Target, a YwqK-family antitoxin from a Stenotrophomonas toxin-antitoxin system (possibly one domain of it): MKNSSLKVVENHFPSGKLESRGTQVDGQWIGIFQRWHESGALFGESEYIDGQLNGMIREWSEDGLLLLSAAVKDGEFHGPYKSWWDSGLLKEEGTFQAGKRIGRYTWYKVDGSVWRSSDIVRD
Starting binder, a nanobody: QVQLVESGGGLVQAGGSLRLSCAASGRTFSDFVMGWFRQAPGKEREIVGAIGRTSPVTYYADSVRGRVTISRDYAQNTVYLQMNSLKPEDTAVYYCAAPEEGKLTITIDPSEYDYWGQGTQVTVSS

Modelled complex:
Amino acid sequence: MKNSSLKVVENHFPSGKLESRGTQVDGQWIGIFQRWHESGALFGESEYIDGQLNGMIREWSEDGLLLLSAAVKDGEFHGPYKSWWDSGLLKEEGTFQAGKRIGRYTWYKVDGSVWRSSDIVRD
Amino acid sequence: QVQLVESGGGLVQAGGSLRLSCAASGRTFSDFVMGWFRQAPGKEREIVGAIGRTSPVTYYADSVRGRVTISRDYAQNTVYLQMNSLKPEDTAVYYCAAPEEGKLTITIDPSEYDYWGQGTQVTVSS
């Protein structure tokens, strides 16, 4: 490969605080892309390989509580998926395949009790 | 369970500007890839541009590049299409569209978008 252009790309809120940061090679995202709440707390991280979401996506509340942890492959949710209410209680838990929920999948109410649990077969 | 409603269309003279809005219900826009499409009389529906879910990634078709901007307002759960330097060739019905929740990559293929608005007419007179 001849000379590859590696570039850190940042965006800022109108306040001047860092809003997002990632790395591109030849215009394609690679590695971890990060976003922040305007407060400066981390909002999210997304992994990229060759310009595509691959690996994990994680998102946090302004107070640092994990709200989403999901596996991604080729730009789609694919693998384990968990999300939480801002109380810290589970909101959803299960698996995605090629962007669709599959297998045992559970939705929870805000109080932590099960709203629905299903064994999802591909539609 | 997701409904999209476009607004802001109308009649405008060539060289003018127009801002279209796409309001969503049923889930927040933090979960959406969102695309803007248009369809002129006698033509196939074509992409205008799109905006990604997890990063400030946008795409614009060559026919509108430099003249349009897509943006989000998370507080109002709305996505905008700002169109400037409008030409008679931009006359079309404009649609916003979104794929299923688990699809995270921008695509230009209309068949990859699952939810569609009813459209808003934009007419550019010379």

The binder sits mainly on a strand-rich face of the target. Strand residues F33, R35, Y48, I57, E59 and V72 line the site, and W29, L53, G75, E76, F77 and R101 reach in from loops. Two binder loops do most of the work. In CDR2, R53 forms a salt bridge with the target's E59, while T54, S55, P56 and V57 settle among its strands. In CDR3, E101 pairs with the target's R101, K103 pairs with E76, and L104 packs into a mostly greasy patch around L53, V72 and F77. Numbers run sequentially along each chain, not by an antibody scheme.

Structures and binding outcomes here are all computed; none has been measured. Each round tests mutations on the working design, the best version so far.

Problem 1: Is binding gained or reduced with G102P and T105L, both in CDR3?

Solution: Reduced, the model predicts, so the starting binder stays the working design. G102 pairs backbone to backbone with the target's F77. T105 does the same with G75, and its side chain adds another hydrogen bond to G75's backbone. With the mutations in place, neither residue can be positioned reliably. One possible reason is bulk: leucine is larger than threonine and may crowd the spot beside G75.

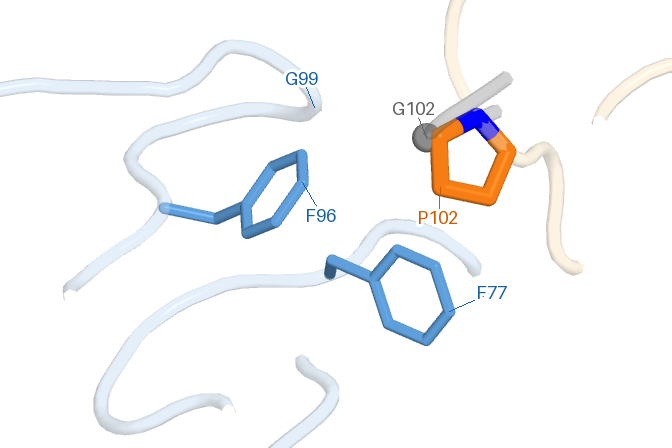
G102P laid onto the earlier design's pose, with the old side chain in gray, the new one in orange and the target's F77, F96 and G99 in blue. In every panel, a dashed line is a polar contact in that particular model; the text counts only contacts that most of the models share.

Problem 2: Summarise the binding consequence of T54E in CDR2 together with G102V in CDR3.

Solution: Reduced binding is predicted, and the working design is unchanged. T54 hydrogen-bonds to the target's Y48, packs against I57, and has a backbone hydrogen bond to R35. G102 holds its backbone pairing with F77. The model gives no trustworthy placement for E54 or V102. Glutamate's charge is probably a poor match for greasy I57, though the two mutations can't be separated.

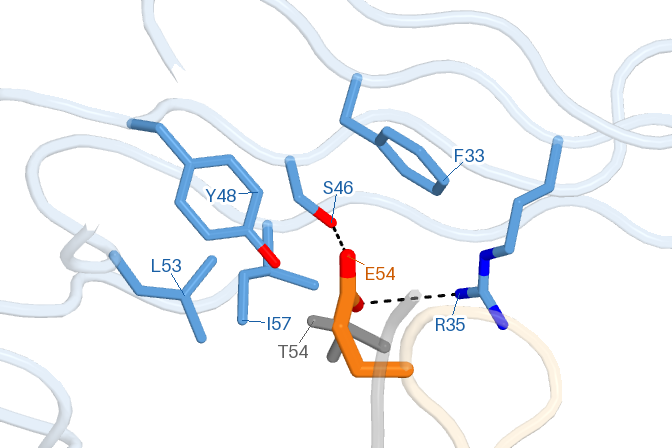
T54E in close-up, with the target's F33, R35, S46, Y48, L53 and I57.

Problem 3: Say we engineer E101M and K103F into CDR3. Gain, loss, or no real change in binding?

Solution: Loss, by prediction, and the working design stands. Both original residues are charged and both have partners: E101 forms a salt bridge with the target's R101, and K103 forms one with E76 while packing against it. The replacements have no dependable modelled position. Methionine carries no charge, so it cannot pair with R101, which may account for part of the loss.

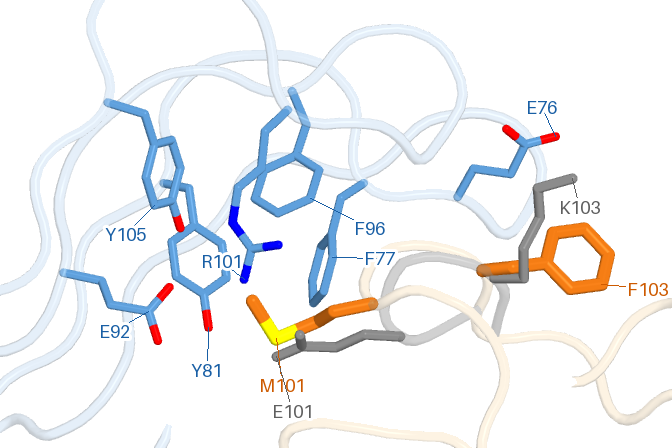
E101M and K103F in close-up, with the target's E76, F77, Y81, E92, F96, R101 and Y105.

Problem 4: Classify the effect of T54V and T105A on binding to the target as increased, decreased, or unchanged.

Solution: Unchanged, as far as the model can tell, so the working design is kept. V54 still packs on the target's I57 but loses the hydrogen bonds to Y48 and R35. A105 keeps its backbone pairing with G75 and gives up only the side-chain hydrogen bond. The surviving contacts may be enough to offset the missing ones.

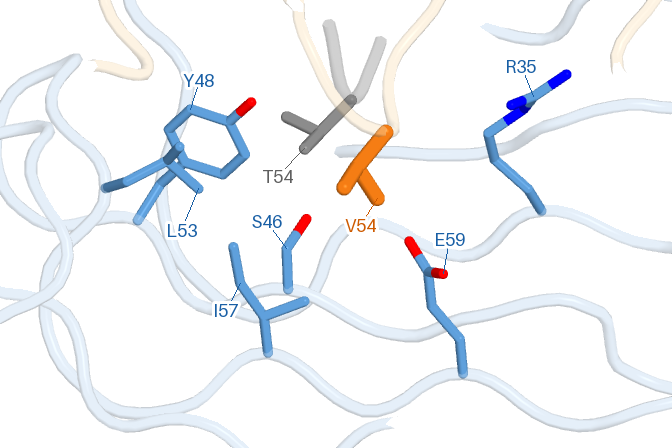
T54V in close-up, with the target's R35, S46, Y48, L53, I57 and E59.

Problem 5: Is binding gained or reduced with G102S and T105H?

Solution: Reduced, according to the prediction, and nothing is carried forward. The contacts at stake are again the backbone pairings of G102 with the target's F77 and of T105 with G75, plus T105's side-chain hydrogen bond. Neither serine nor histidine settles into a pose the model trusts. Histidine, like leucine before it, is bulkier than threonine, and size may again be the trouble beside G75.

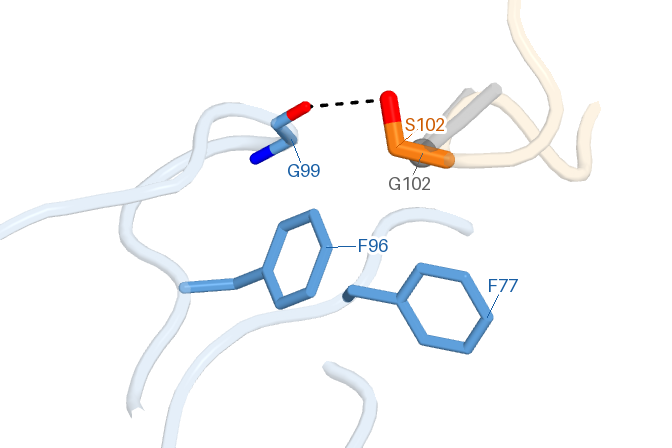
G102S laid onto the earlier design's pose, with the target's F77, F96 and G99.

Problem 6: Summarise the binding consequence of S30D in CDR1, S55T in CDR2, and G102P and K103R in CDR3, all made together.

Solution: Enhanced binding is predicted, and all four mutations enter the working design. The binder shifts on the target. S30 had no steady contact, but D30 forms a salt bridge with the target's K91 and hydrogen bonds to Y81 and S83, despite sitting near the like-charged E92. S55 packed on F33 and hydrogen-bonded to Y48; T55 instead packs on L53, with a backbone hydrogen bond to R35. P102 trades G102's backbone pairing for packing on F77 and F96. R103 loses K103's contacts with E76. Elsewhere, R53 now packs on F43, T54 reaches G44 and E59, and L104 loses its contacts with G75. The new charge pairing at D30 is a plausible contributor, but no single mutation can claim the gain.

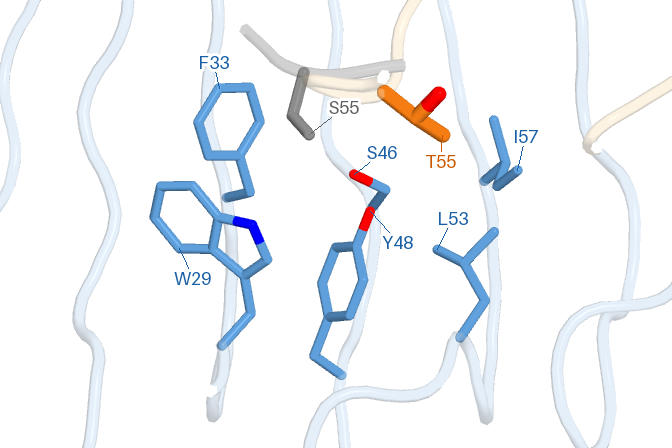
S55T in close-up, with the target's W29, F33, S46, Y48, L53 and I57.

Problem 7: Say we engineer R27K, D30T, T55K and P102D into the binder. Gain, loss, or no real change in binding?

Solution: A large loss is predicted, and the working design stays put. R27 packs on the target's W85, D30 pairs with K91, T55 packs on L53, and P102 packs on F77 and F96. None of the four replacements is placed with any certainty. Threonine has no charge to offer K91, which is one likely cost among several possible ones.

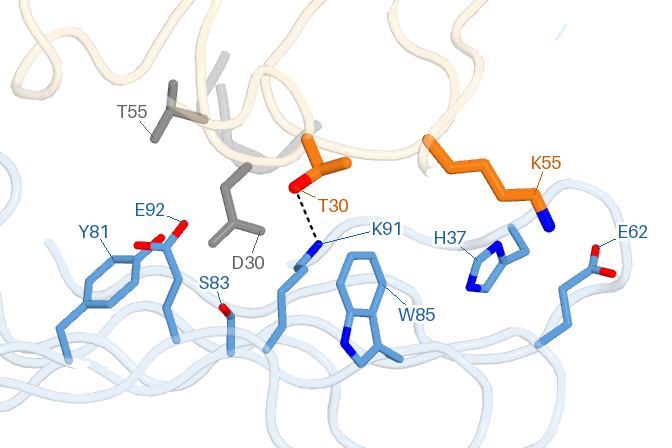
D30T and T55K in close-up, with the target's H37, E62, Y81, S83, W85, K91 and E92.

Problem 8: Classify the effect of F29V and F32G, both in CDR1, on binding to the target as increased, decreased, or unchanged.

Solution: Decreased, and by a wide margin in the model, so both phenylalanines stay. F29 makes a backbone hydrogen bond to the target's K91, and F32 packs on L68 and F77. The model offers no firm position for either new residue. Glycine has no side chain with which to fill F32's place, a probable part of the problem.

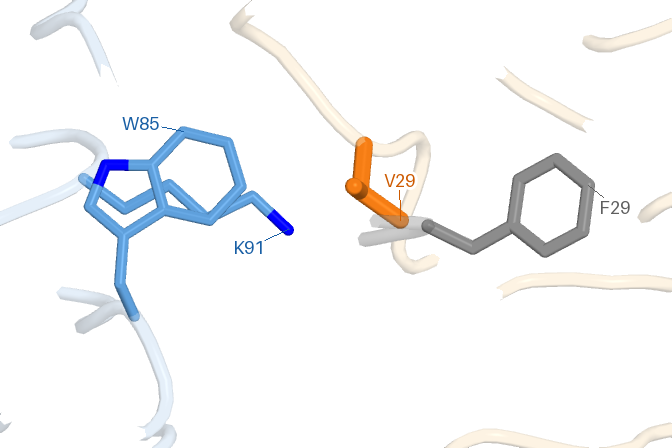
F29V in close-up, with the target's W85 and K91.

Problem 9: Is binding gained or reduced with T28I, T54I, P56D and L104T?

Solution: Strongly reduced, the model predicts, and none of the four is kept. T28 only grazes the target's W85 and K91. T54 packs on G44, I57 and E59 and hydrogen-bonds to E59. P56 sits among W29, F33 and Y48, while L104 packs on L53, I57, E76 and F77. All these contacts become uncertain. Threonine is smaller and more polar than leucine, so L104T may well weaken the greasy packing, but the round doesn't isolate it.

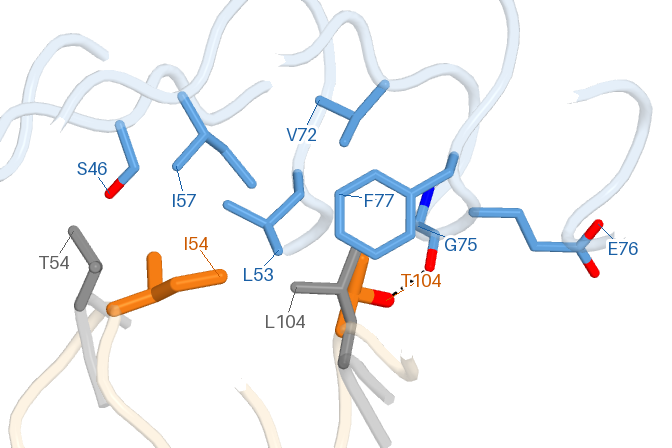
T54I and L104T in close-up, with the target's S46, L53, I57, V72, G75, E76 and F77.

Problem 10: Summarise the binding consequence of L104E and T105S in CDR3.

Solution: Much reduced binding is predicted, and the working design is retained. L104 packs on the target's L53, I57, E76 and F77; T105 now has only slight contact with G75. Neither replacement gets a believable pose. Glutamate probably suits this spot badly, since it brings a negative charge to greasy neighbours and to E76, which is itself negative.

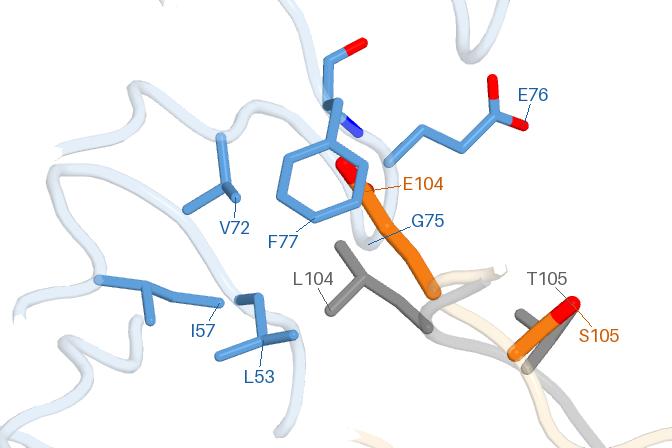
L104E and T105S laid onto the earlier design's pose, with the target's L53, I57, V72, G75, E76 and F77.

Problem 11: Say we engineer D30Q and R53V into the binder. Gain, loss, or no real change in binding?

Solution: Loss, and a large one by prediction; D30 and R53 remain. D30 forms its salt bridge with the target's K91 and hydrogen bonds to Y81 and S83. R53 forms a salt bridge with E59 and packs on F43. The model cannot settle either new side chain. Both mutations remove the charged half of a salt bridge, which is the likeliest explanation, though their shares are unknown.

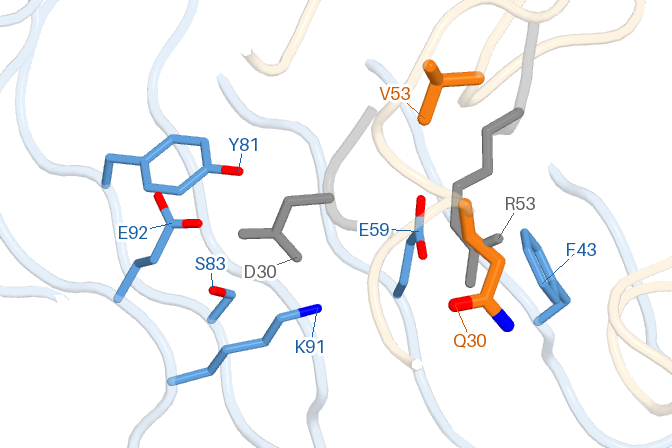
D30Q and R53V laid onto the earlier design's pose, with the target's F43, E59, Y81, S83, K91 and E92.

Problem 12: Classify the effect of R27V, F29Y, F32P and R53L on binding to the target as increased, decreased, or unchanged.

Solution: Decreased, again heavily in the model's estimate, and the working design is untouched. The mutations put at risk R27's packing on the target's W85, F29's backbone hydrogen bond to K91, F32's packing on L68 and F77, and R53's salt bridge with E59. No replacement is modelled with confidence. Leucine, like valine before it, cannot pair with E59, a reasonable but unproven part of the explanation.

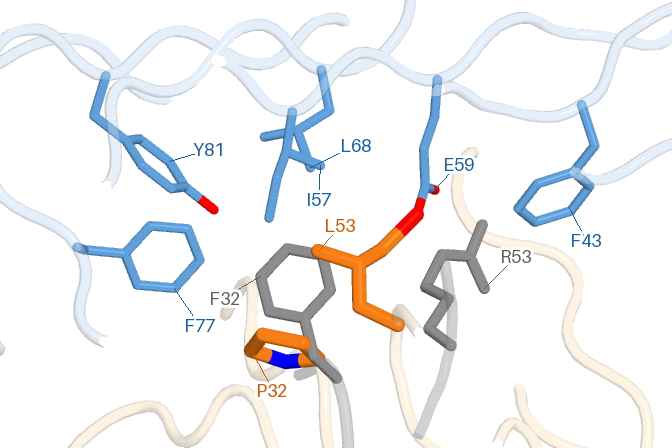
R53L and F32P in close-up, with the target's F43, I57, E59, L68, F77 and Y81.

Problem 13: Is binding gained or reduced with T54I and V57T, both in CDR2?

Solution: Gained, and by a large predicted margin, so both mutations join the working design. I54 keeps the backbone hydrogen bond to the target's R35 and the packing on G44, I57 and E59, giving up only T54's side-chain hydrogen bond to E59. V57 had no steady contact, and T57 does little more than brush Y48. There are losses elsewhere: D30 drops its hydrogen bonds to Y81 and S83, and L104 no longer packs on I57. Isoleucine's larger greasy side chain probably suits the target's I57 better than threonine, but V57T came along too. T54I was also part of round 9's heavy loss, so its company matters.

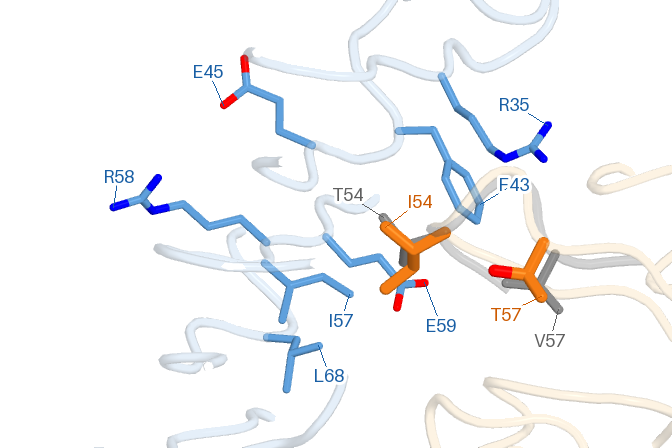
T54I and V57T in close-up, with the target's R35, F43, E45, I57, R58, E59 and L68.

Problem 14: Summarise the binding consequence of F29L, D30S, F32Y and P102K.

Solution: Far weaker binding is predicted, and none of these mutations is adopted. In the working design, F29 lightly touches the target's K91, and D30 holds its salt bridge with that lysine. F32 packs on L68 and F77, and P102 on F77, F96 and R101. The replacements have no reliable placement. Lysine's charge is probably less at home than proline against F77 and F96, but four mutations at once leave the cause open.

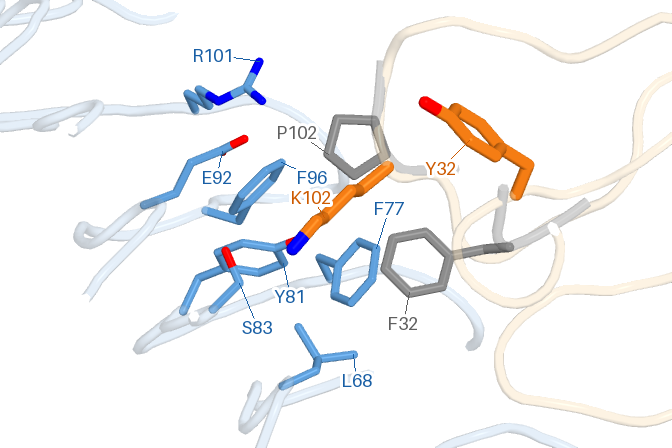
P102K and F32Y laid onto the earlier design's pose, with the target's L68, F77, Y81, S83, E92, F96 and R101.

Problem 15: Say we engineer T28S into CDR1 and L104H into CDR3. Gain, loss, or no real change in binding?

Solution: Loss, a large one in the model's view, and the working design is kept. T28 packs on the target's W85, and L104 packs on L53, E76 and F77. Neither serine nor histidine finds a convincing pose. Histidine is more polar than leucine, which probably makes it a weaker partner for L53 and F77.

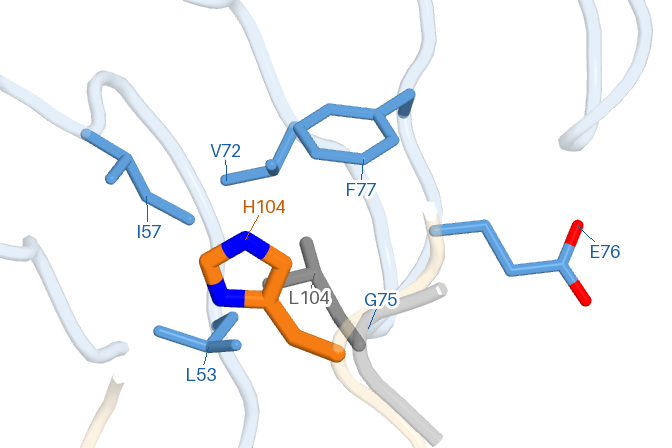
L104H in close-up, with the target's L53, I57, V72, G75, E76 and F77.

Problem 16: Classify the effect of D31I in CDR1 and G52V in CDR2 on binding to the target as increased, decreased, or unchanged.

Solution: Increased, by prediction, and both mutations are carried forward. Neither position steadily touches the target before or after the change. The differences appear nearby: F29 now packs on the target's W107 and W115, and D30 regains a hydrogen bond to Y81. In exchange, R53 loses a backbone hydrogen bond to R35, and Y74 in the framework loses its hydrogen bond to R35. These contacts don't show how the two mutations produce the gain.

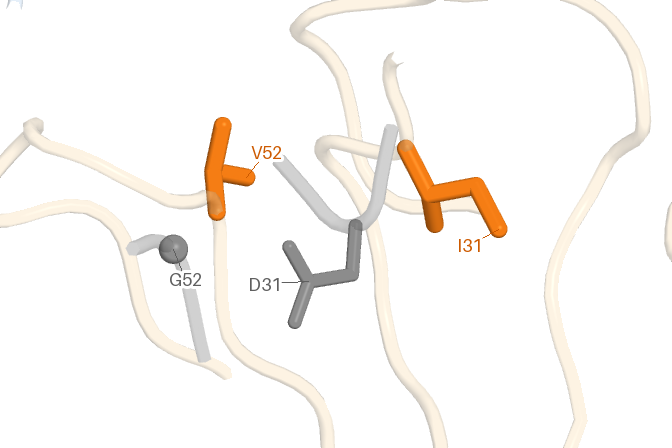
G52V and D31I in close-up, with no target residue near enough to be drawn.

The round 16 variant is the best design overall, predicted to bind far better than the starting binder. It carries S30D, D31I, G52V, T54I, S55T, V57T, G102P and K103R.

Final design: QVQLVESGGGLVQAGGSLRLSCAASGRTFDIFVMGWFRQAPGKEREIVGAIVRITPTTYYADSVRGRVTISRDYAQNTVYLQMNSLKPEDTAVYYCAAPEEPRLTITIDPSEYDYWGQGTQVTVSS

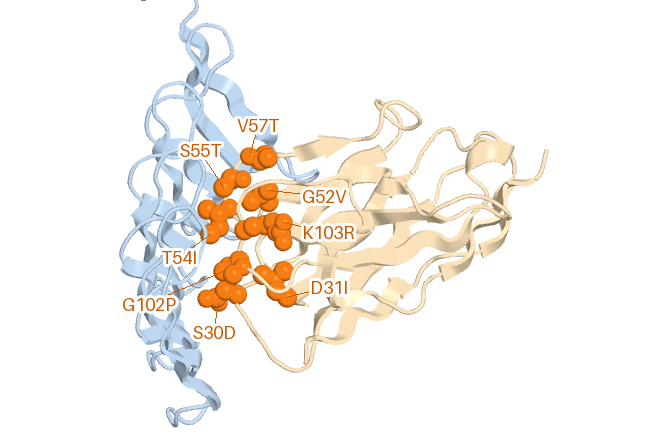
The whole final complex, with the target in pale blue, the binder in pale orange and the side chains that differ from the start as orange spheres.

So what does this target want from a binder? The predictions favor charge at two points. Position 30 does best with an acidic side chain facing the target's K91: threonine, glutamine and serine there all appear in heavily losing variants. Position 53 favors arginine, which pairs with E59; valine and leucine both fare badly in company.

Between and around those points, the target favors greasy contact. L104 belongs against L53, I57 and F77, and threonine, glutamate and histidine all accompany large predicted losses. Phenylalanine is the safe choice at 29, near W107 and W115, and at 32, against L68, F77 and Y81. P56 fits among W29, F33 and Y48. At 54, isoleucine is part of the largest single gain, valine is tolerated, and glutamate belongs to a losing pair.

Some advice depends on context. Proline at 102 loses alongside T105L but wins as part of round 6, where the binder shifts; after that, aspartate and lysine there appear only in losing sets. Positions 31 and 52 show that residues without direct contact can still matter.

What the predictions advise against is removing the charges at 30 and 53, or putting polar or charged groups at 104. Most mutations were tested in groups, so these are well-supported habits for this site rather than proven single-residue rules.